Engineer: The target is Replication factor A protein 3 from Scheffersomyces, the small subunit of a complex that binds single-stranded DNA. The binder is a nanobody, and residues in both chains are numbered sequentially.
Target sequence: MNAMSIRVDATRLQQFQGKVVRVMGRCELFNTNDMRGKLESNGPIPIKSPSQILEAGKNYEIIGRIGSGDDLTVQVYTMTELSDDFNLEVAKKLVDFVHKVPELFYTT
Starting nanobody sequence: QVQLVESGGGLVQAGGSLRLSCAASGSISELDIWGWYRQAPGKQRELVAAIVAGEPPRYADSVKGRFTLSRDNAKNTVYLQMNSLKPEDTAVYYCNVIAKDDYWGQGTQVTVSS

Computed backbone of the complex, before any changes:
């Protein structure tokens, strides 16, 4: 596996459960009492972000680990705020693109 | 309305080099995927190189080490530097951009003579 995290959206969480992944999405809600929230990325992605606050309505690229067992919550390791020009439909196309040609992106 | 303008194709001897350019005529969003595809007669179109915004370029195995894809964000342009060209590289090369809409260039012929 190359050094870059595998890009996923909500439809791929189960497939990559337990792995470190890269997600782009819009924060739909974030509760600072428990540091948990939800990203929209071709569907809902539950997140927990123990040390970093996300703001609802803003766009992020995160690197995080998908949980184990029945828990698909992504624990956020790092995040970067994306511009207001960010487009969720293009993000979906990007995920679809890299998984159509994984030999270019995720294998040696 | 965005148009992709390709240039740089032509006839070259084996071992030679060409540099393809693909410039977008209008503004494209910050999140985008630029790719070069090629299609030889009677063959399926194949992805040669691609660059996702903010990431290093990626290449098909058949061209690794010989082709270099680069991007000039200020000019909305990508380049494909093709070195050590082989007759097997002969094809029509297409620029593609995936953004809000999908855009394709008309293609540029690359012919590598032995």
């Amino acid at each position: 596996m190359n050094a870059m995290s595998i890009r996923v959206d909500a439809t791929r969480l189960q497939q990559f459960q337990g792995k470190v992944v890269r997600v782009m999405g819009r924060c739909e809600l974030f509760n600072t009492n428990d540091m948990r929230g939800k990203l929209e990325s071709n569907g809902p992605i539950p997140i927990k972000s123990p040390s970093q606050i996300l703001e609802a309505g803003k766009n992020y690229e995160i690197i995080g680990r998908i949980g184990s067992g029945d828990d698909l919550t992504v624990q956020v390791y790092t995040m970067t705020e994306l511009s207001d020009d960010f487009n969720l439909e293009v993000a979906k196309k990007l995920v679809d693109f890299v998984h159509k040609v994984p030999e270019l992106f995720y294998t040696t | 309305q965005v148009q992709l303008v390709e240039s740089g194709g032509g006839l070259v001897q084996a071992g030679g080099s060409l540099r393809l350019s693909c410039a977008a005529s209008g503004s494209i969003s910050e999140l985008d995927i630029w790719g070069w595809y090629r299609q030889a007669p009677g063959k399926q179109r194949e992805l040669v190189a691609a660059i996702v915004a903010g990431e290093p370029p990626r290449y098909a195995d058949s061209v690794k080490g010989r082709f270099t894809l680069s991007r000039d964000n200020a000019k909305n342009t990508v380049y494909l530097q093709m070195n050590s060209l082989k007759p097997e590289d002969t094809a029509v090369y297409y620029c593609n951009v995936i953004a809000k809409d999908d855009y394709w260039g008309q293609g540029t012929q690359v012919t590598v003579s032995s």
How does the starting design sit?

Analyst: First, a caution: a model generates every interface here, and the binding effects are predicted by scoring those models, so nothing is measured. In the modelled pose, the nanobody covers a greasy helical surface on the target. From CDR1, L31 and I33 reach target M24, V90, A91, L94 and F97. From CDR2, A50 and V52 pack around F97, L94 and F105, R58 lies on L104 and F105, and E55 forms a salt bridge with target R7 and R22. Framework L47 adds contact with F97, V101 and L104. In CDR3, I98 packs on K93 and F97, A99 and K100 bond to K93 through their backbones, and D102 pairs with K93 by charge. One awkward spot is E30 in CDR1, which sits near target D85, also negative.

Engineer: Start in CDR3, with K100→L. What does the lysine do, and what happens without it?

Analyst: K100's listed contact is a backbone hydrogen bond to target K93. The mutant ranks better than the starting design, so L100 is carried forward. The backbone bond stays, and the leucine side chain now packs on target V90. A likely reason is that a nonpolar side chain suits this nonpolar neighbor better than a charged one.

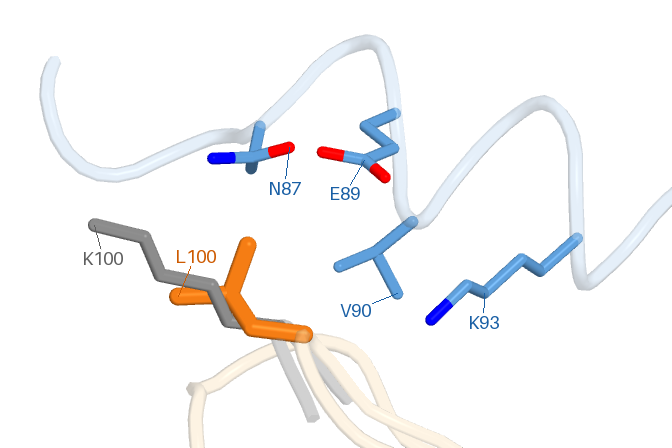
K100→L with target residues N87, E89, V90 and K93; the old side chain is gray, the new one orange and the target's residues blue. Only one of the repeated predictions is pictured each time, with dashes for its possible hydrogen bonds; some don't hold up in repeat predictions, and the text doesn't count them.

Engineer: Now CDR2, with R58→W on the working design. What is at stake?

Analyst: R58 packs on target L104 and F105, and its side chain hydrogen-bonds to the backbone of F105. Predicted affinity falls sharply with tryptophan, and the working design keeps R58. The model settles on no reliable placement for the mutant, so there are no new contacts to read. Tryptophan is aromatic but uncharged, and it probably can't replace both roles of the arginine.

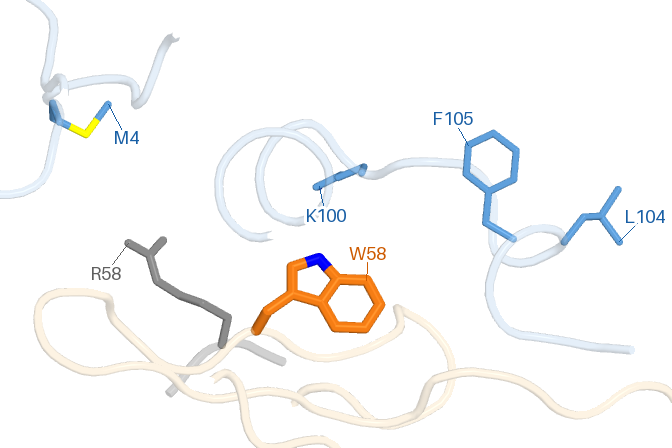
R58→W with target residues M4, K100, L104 and F105.

Engineer: Back to CDR3: I98→A. How much does that side chain matter?

Analyst: I98 packs on target K93 and F97. The mutation is predicted to be severely damaging, so I98 stays. Again the pose is too uncertain to give contacts. Alanine is nonpolar too, but much smaller, so the loss of buried surface beside F97 is a plausible cause.

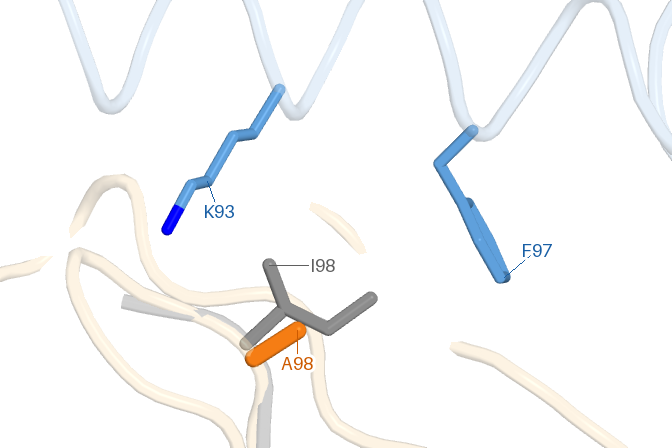
I98→A with target residues K93 and F97.

Engineer: What about that awkward glutamate in CDR1, with E30→S?

Analyst: In the working design E30 hydrogen-bonds to target S83, yet it still carries a negative charge in D85's neighborhood. The serine mutant comes out ahead in the prediction and becomes the working design. S30 bonds to both S83 and D85, and its backbone also bonds to D85. Removing the like charge probably helps.

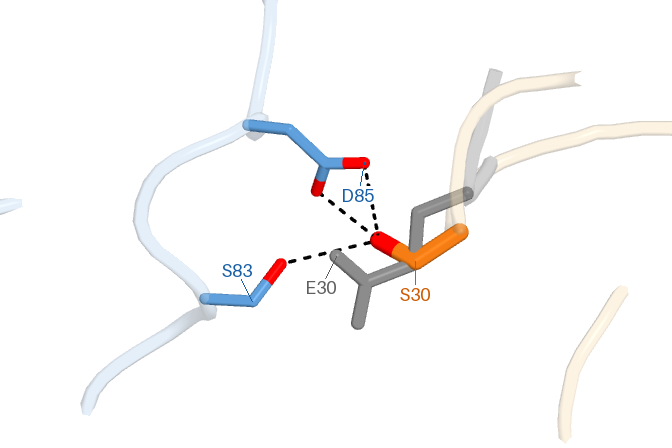
E30→S with target residues S83 and D85.

Engineer: E55→R reverses a charge in CDR2. What does the glutamate hold?

Analyst: E55 makes a salt bridge with target R7 and R22. By the model, the arginine mutant is far less likely to bind, and E55 is retained. R55 now sits close to those same two arginines, so attraction has likely turned into repulsion.

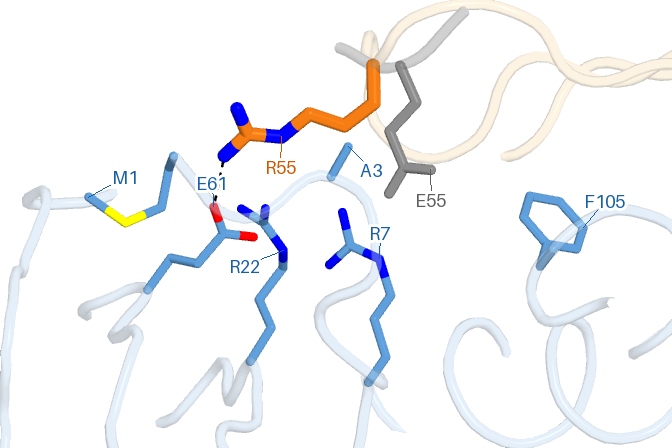
E55→R with target residues M1, A3, R7, R22, E61 and F105.

Engineer: Next is a mutant with four mutations: L31→H, I33→Q, V52→I and Y59→K. What do the old residues touch?

Analyst: L31 packs on target M24, F86, V90, A91 and L94, I33 on L94 and F97, and V52 on L94 and F105. Y59 only grazes L104. Together the mutations rank far worse, and none is kept. No dependable pose emerges, so the contacts can't show which one does the harm. Putting polar side chains at 31 and 33, against a nonpolar surface, is a reasonable suspect, but the four aren't separated.

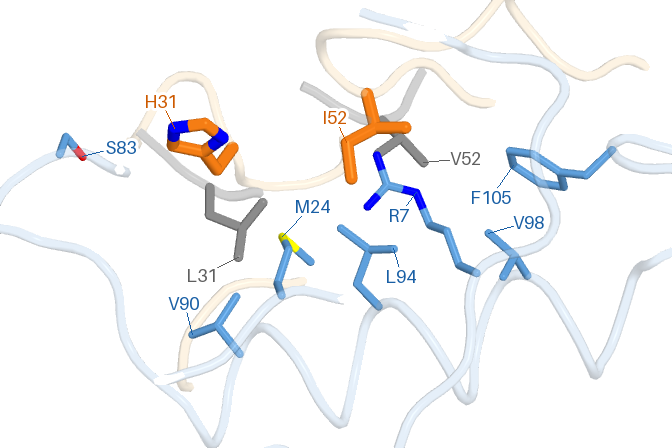
L31→H and V52→I, laid onto the earlier design's pose, with target residues R7, M24, S83, V90, L94, V98 and F105.

Engineer: Another group: S30→G, L31→W, I33→V and P56→L. Where do these sit?

Analyst: The first three are in CDR1. S30 bonds to S83 and D85, L31 covers the M24, F86 and V90 to L94 patch, and I33 packs on L94 and F97. P56, in CDR2, has no lasting contact. The group falls far behind in the prediction, and the working design is unchanged. G30 keeps only a faint touch on D85, W31 no longer reaches V90 or A91, and V33 keeps F97 but not L94. Glycine has no side chain to hydrogen-bond, which may contribute, though the blame can't be divided.

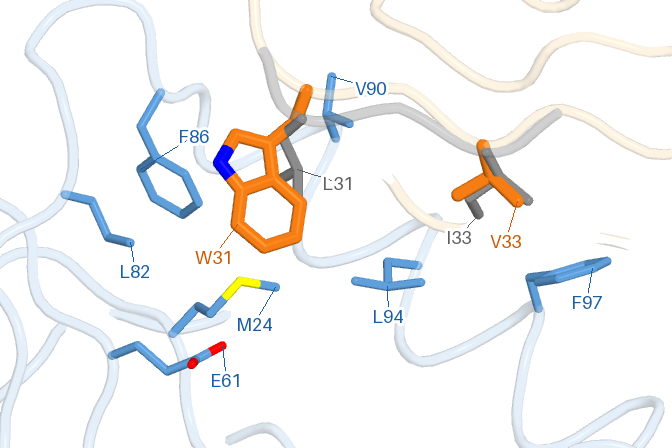
L31→W and I33→V with target residues M24, E61, L82, F86, V90, L94 and F97.

Engineer: Then S29→L, S30→L, R58→K and L100→M, all together. What is being replaced?

Analyst: S29 lightly touches target D85, and S30 bonds to S83 and D85. R58 has its packing and its bond to F105's backbone, while L100 packs on N87 and V90. Predicted affinity drops steeply, so all four are dropped. L30 loses the hydrogen bonds, K58 still packs on L104 and F105 but without the bond to F105, and M100 loses V90. Leucine can't make serine's side-chain hydrogen bonds, a likely part of the cost, but no single mutation is isolated.

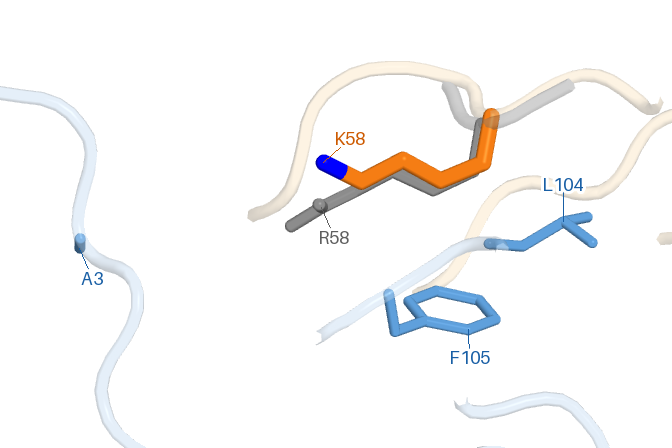
R58→K with target residues A3, L104 and F105.

Engineer: L31→F is a single mutation in CDR1. Does an aromatic ring suit that spot?

Analyst: The leucine lies on target M24, F86, V90, A91 and L94. Phenylalanine is predicted to be advantageous, and F31 joins the working design. It keeps M24 and F86, gives up V90, A91 and L94, and picks up L82 and D85. Nearby, S29 gains hydrogen bonds to D85, while S30 loses its bond to S83. The larger aromatic side chain probably suits the M24, L82 and F86 side of the patch.

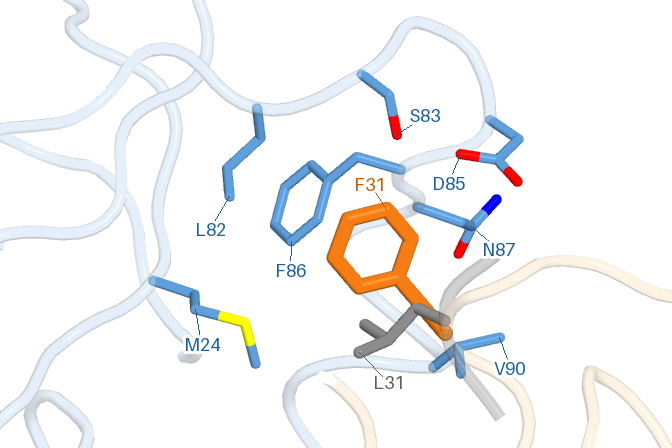
L31→F with target residues M24, L82, S83, D85, F86, N87 and V90.

Engineer: What about G54→I, E55→V, R58→V and L100→K in one mutant?

Analyst: G54 skims target R22, and E55 pairs with R7 and R22 while packing on R7 and F105. R58 covers L104 and F105 and bonds to F105's backbone, and L100 packs on E89 and V90. The mutant is much less likely to bind, by the model, and nothing carries over. Its pose is unreliable, so no contacts can be compared. Valine at 55 removes the charge that faces two arginines, which would plausibly hurt, but the share of each mutation is unknown.

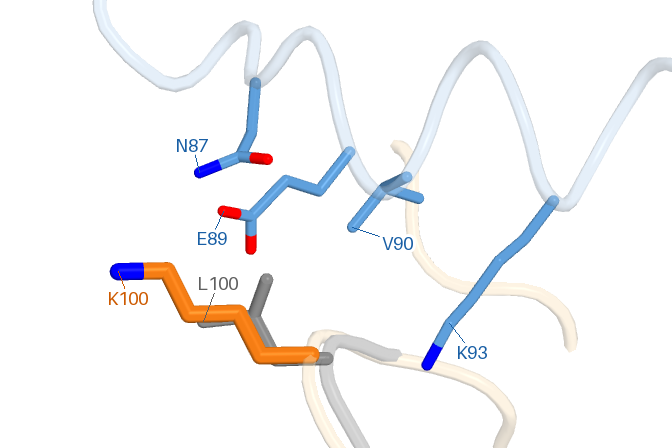
L100→K with target residues N87, E89, V90 and K93.

Engineer: A99→D, in CDR3, adds a negative charge. What does A99 do now?

Analyst: Its backbone hydrogen-bonds to target K93. On its own, the mutation ranks far worse, and the working design keeps A99. D99 still makes the backbone bond, and L100 gains packing on N87, but S29 loses its contacts with D85. These changes don't clearly explain so large a fall.

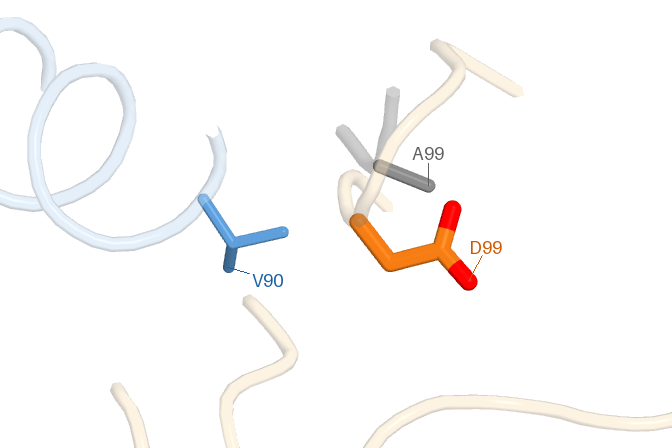
A99→D with target residue V90.

Engineer: And D101→H, also in CDR3?

Analyst: D101 comes only marginally near target K93. The prediction hardly moves: histidine is tolerated but brings no gain, so the working design stays as it is. H101 has the same marginal contact, which fits a position with little role in the interface.

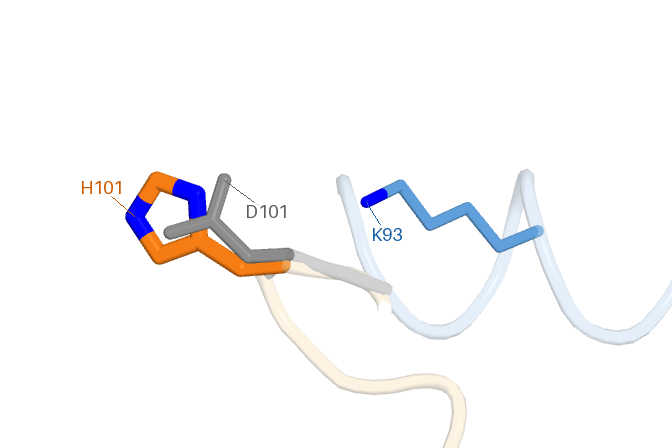
D101→H with target residue K93.

Engineer: V52→Y puts a ring in the middle of CDR2. What does the valine touch?

Analyst: V52 packs on target L94, F97 and F105. The tyrosine mutant comes out far behind, and V52 remains. Y52 packs on R7 and L94 but loses both phenylalanines, while A53 loses its backbone bond to R7 and E55 its packing there. Tyrosine is probably too bulky for this spot.

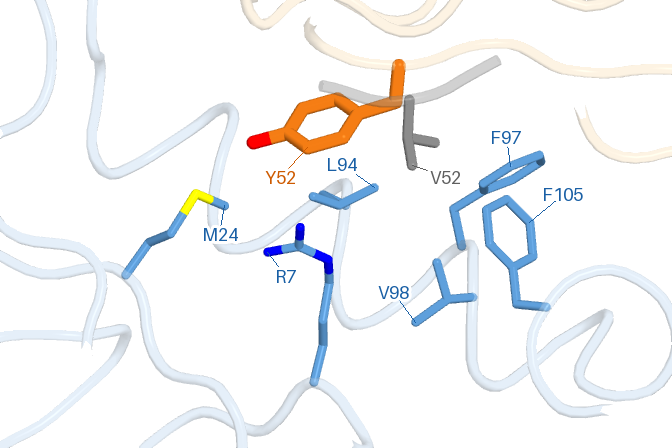
V52→Y with target residues R7, M24, L94, F97, V98 and F105.

Engineer: S29→R would set a positive charge near D85. Does that pay?

Analyst: S29 packs on target D85 and hydrogen-bonds to both its side chain and its backbone. The arginine mutant ranks worse, though the fall is less severe than many here, and S29 is kept. R29 still packs on D85 but has neither hydrogen bond. Opposite charge alone doesn't seem to make up for them.

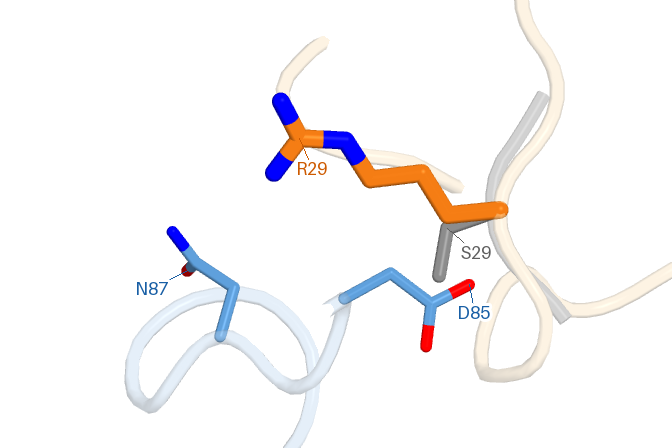
S29→R with target residues D85 and N87.

Engineer: D32→M, in CDR1?

Analyst: D32 makes only slight contact with target V90. Even so, predicted affinity falls heavily, and D32 stays. M32 has no steady contact, and S29 loses its packing on D85 and one of its hydrogen bonds there. The contacts offer only a partial account of a drop this large.

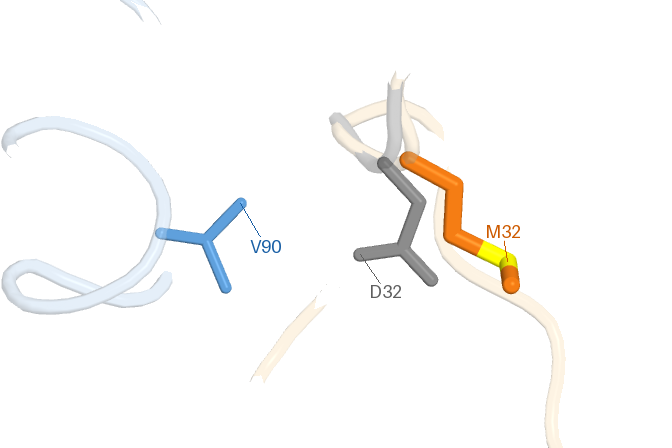
D32→M with target residue V90.

Engineer: One more group: D32→A, I33→V, E55→D and A99→D. What do the old residues contribute?

Analyst: D32 brushes V90, I33 packs on L94 and F97, E55 pairs with R7 and R22, and A99's backbone bonds to K93. This mutant ranks better, and all four mutations enter the working design. V33 keeps both of its contacts, D55 keeps the salt bridge, and D99 keeps the backbone bond. S30 regains S83, V52 adds V98, and D102 pairs with K93, while S29 loses D85. Aspartate keeps glutamate's negative charge, so the pairing at 55 plausibly survives. The gain belongs to the group: A99→D alone was damaging, and the contacts don't show what offsets it.

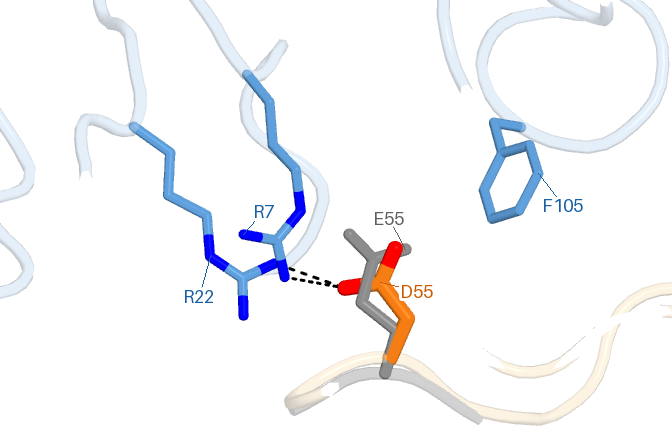
E55→D with target residues R7, R22 and F105.

Engineer: So where does the working design end up?

Analyst: This is the best design overall, predicted to bind far better than the start, with a confident modelled interface. It carries L100, S30, F31, A32, V33, D55 and D99.
Final nanobody sequence: QVQLVESGGGLVQAGGSLRLSCAASGSISSFAVWGWYRQAPGKQRELVAAIVAGDPPRYADSVKGRFTLSRDNAKNTVYLQMNSLKPEDTAVYYCNVIDLDDYWGQGTQVTVSS

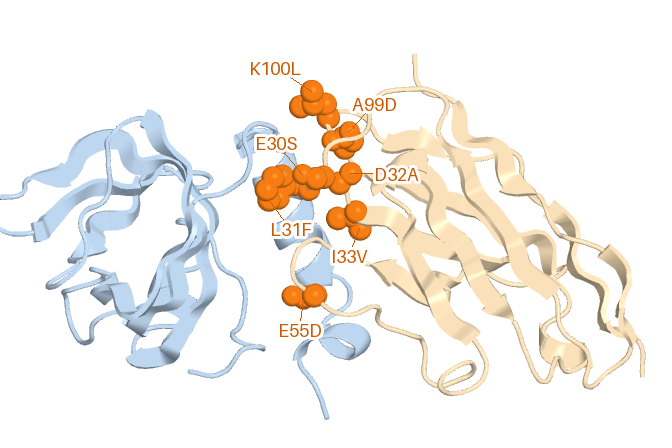
The whole final complex, target pale blue and binder pale orange, with the side chains that differ from the start as orange spheres.

Engineer: What does this target want from a binder?

Analyst: The predictions favor a nonpolar center against target L94, F97 and F105. I98 should keep its bulk, since alanine is predicted to be damaging. V52 suits its place and tyrosine doesn't. Position 33 accepts isoleucine or valine. L47 and A50 also pack on F97, but neither was varied.

Around that center, chemistry has to match. Position 55 needs a negative side chain facing R7 and R22; arginine there is strongly disfavored. R58 should stay, as it both packs on L104 and F105 and bonds to F105's backbone; tryptophan fails alone, while lysine and valine appear only in losing groups. D102 pairs with K93, though it was never varied.

At the CDR1 edge, position 31 favors phenylalanine over leucine. Near D85, a small polar serine at 30 beats glutamate, and serine at 29 beats arginine. In CDR3, leucine at 100 improves on lysine beside V90.

Some doubts remain. Methionine at 32 is disfavored, while alanine is accepted within a winning group. Aspartate at 99 hurts alone yet appears in the best design, so it shouldn't be copied without its companions. Position 101 seems to matter little. The main things to avoid are positive charge facing R7 and R22, negative charge at position 30 near D85, and lost or misfitting bulk around F97. All of this is what the models expect; whether any of these designs really binds is unknown.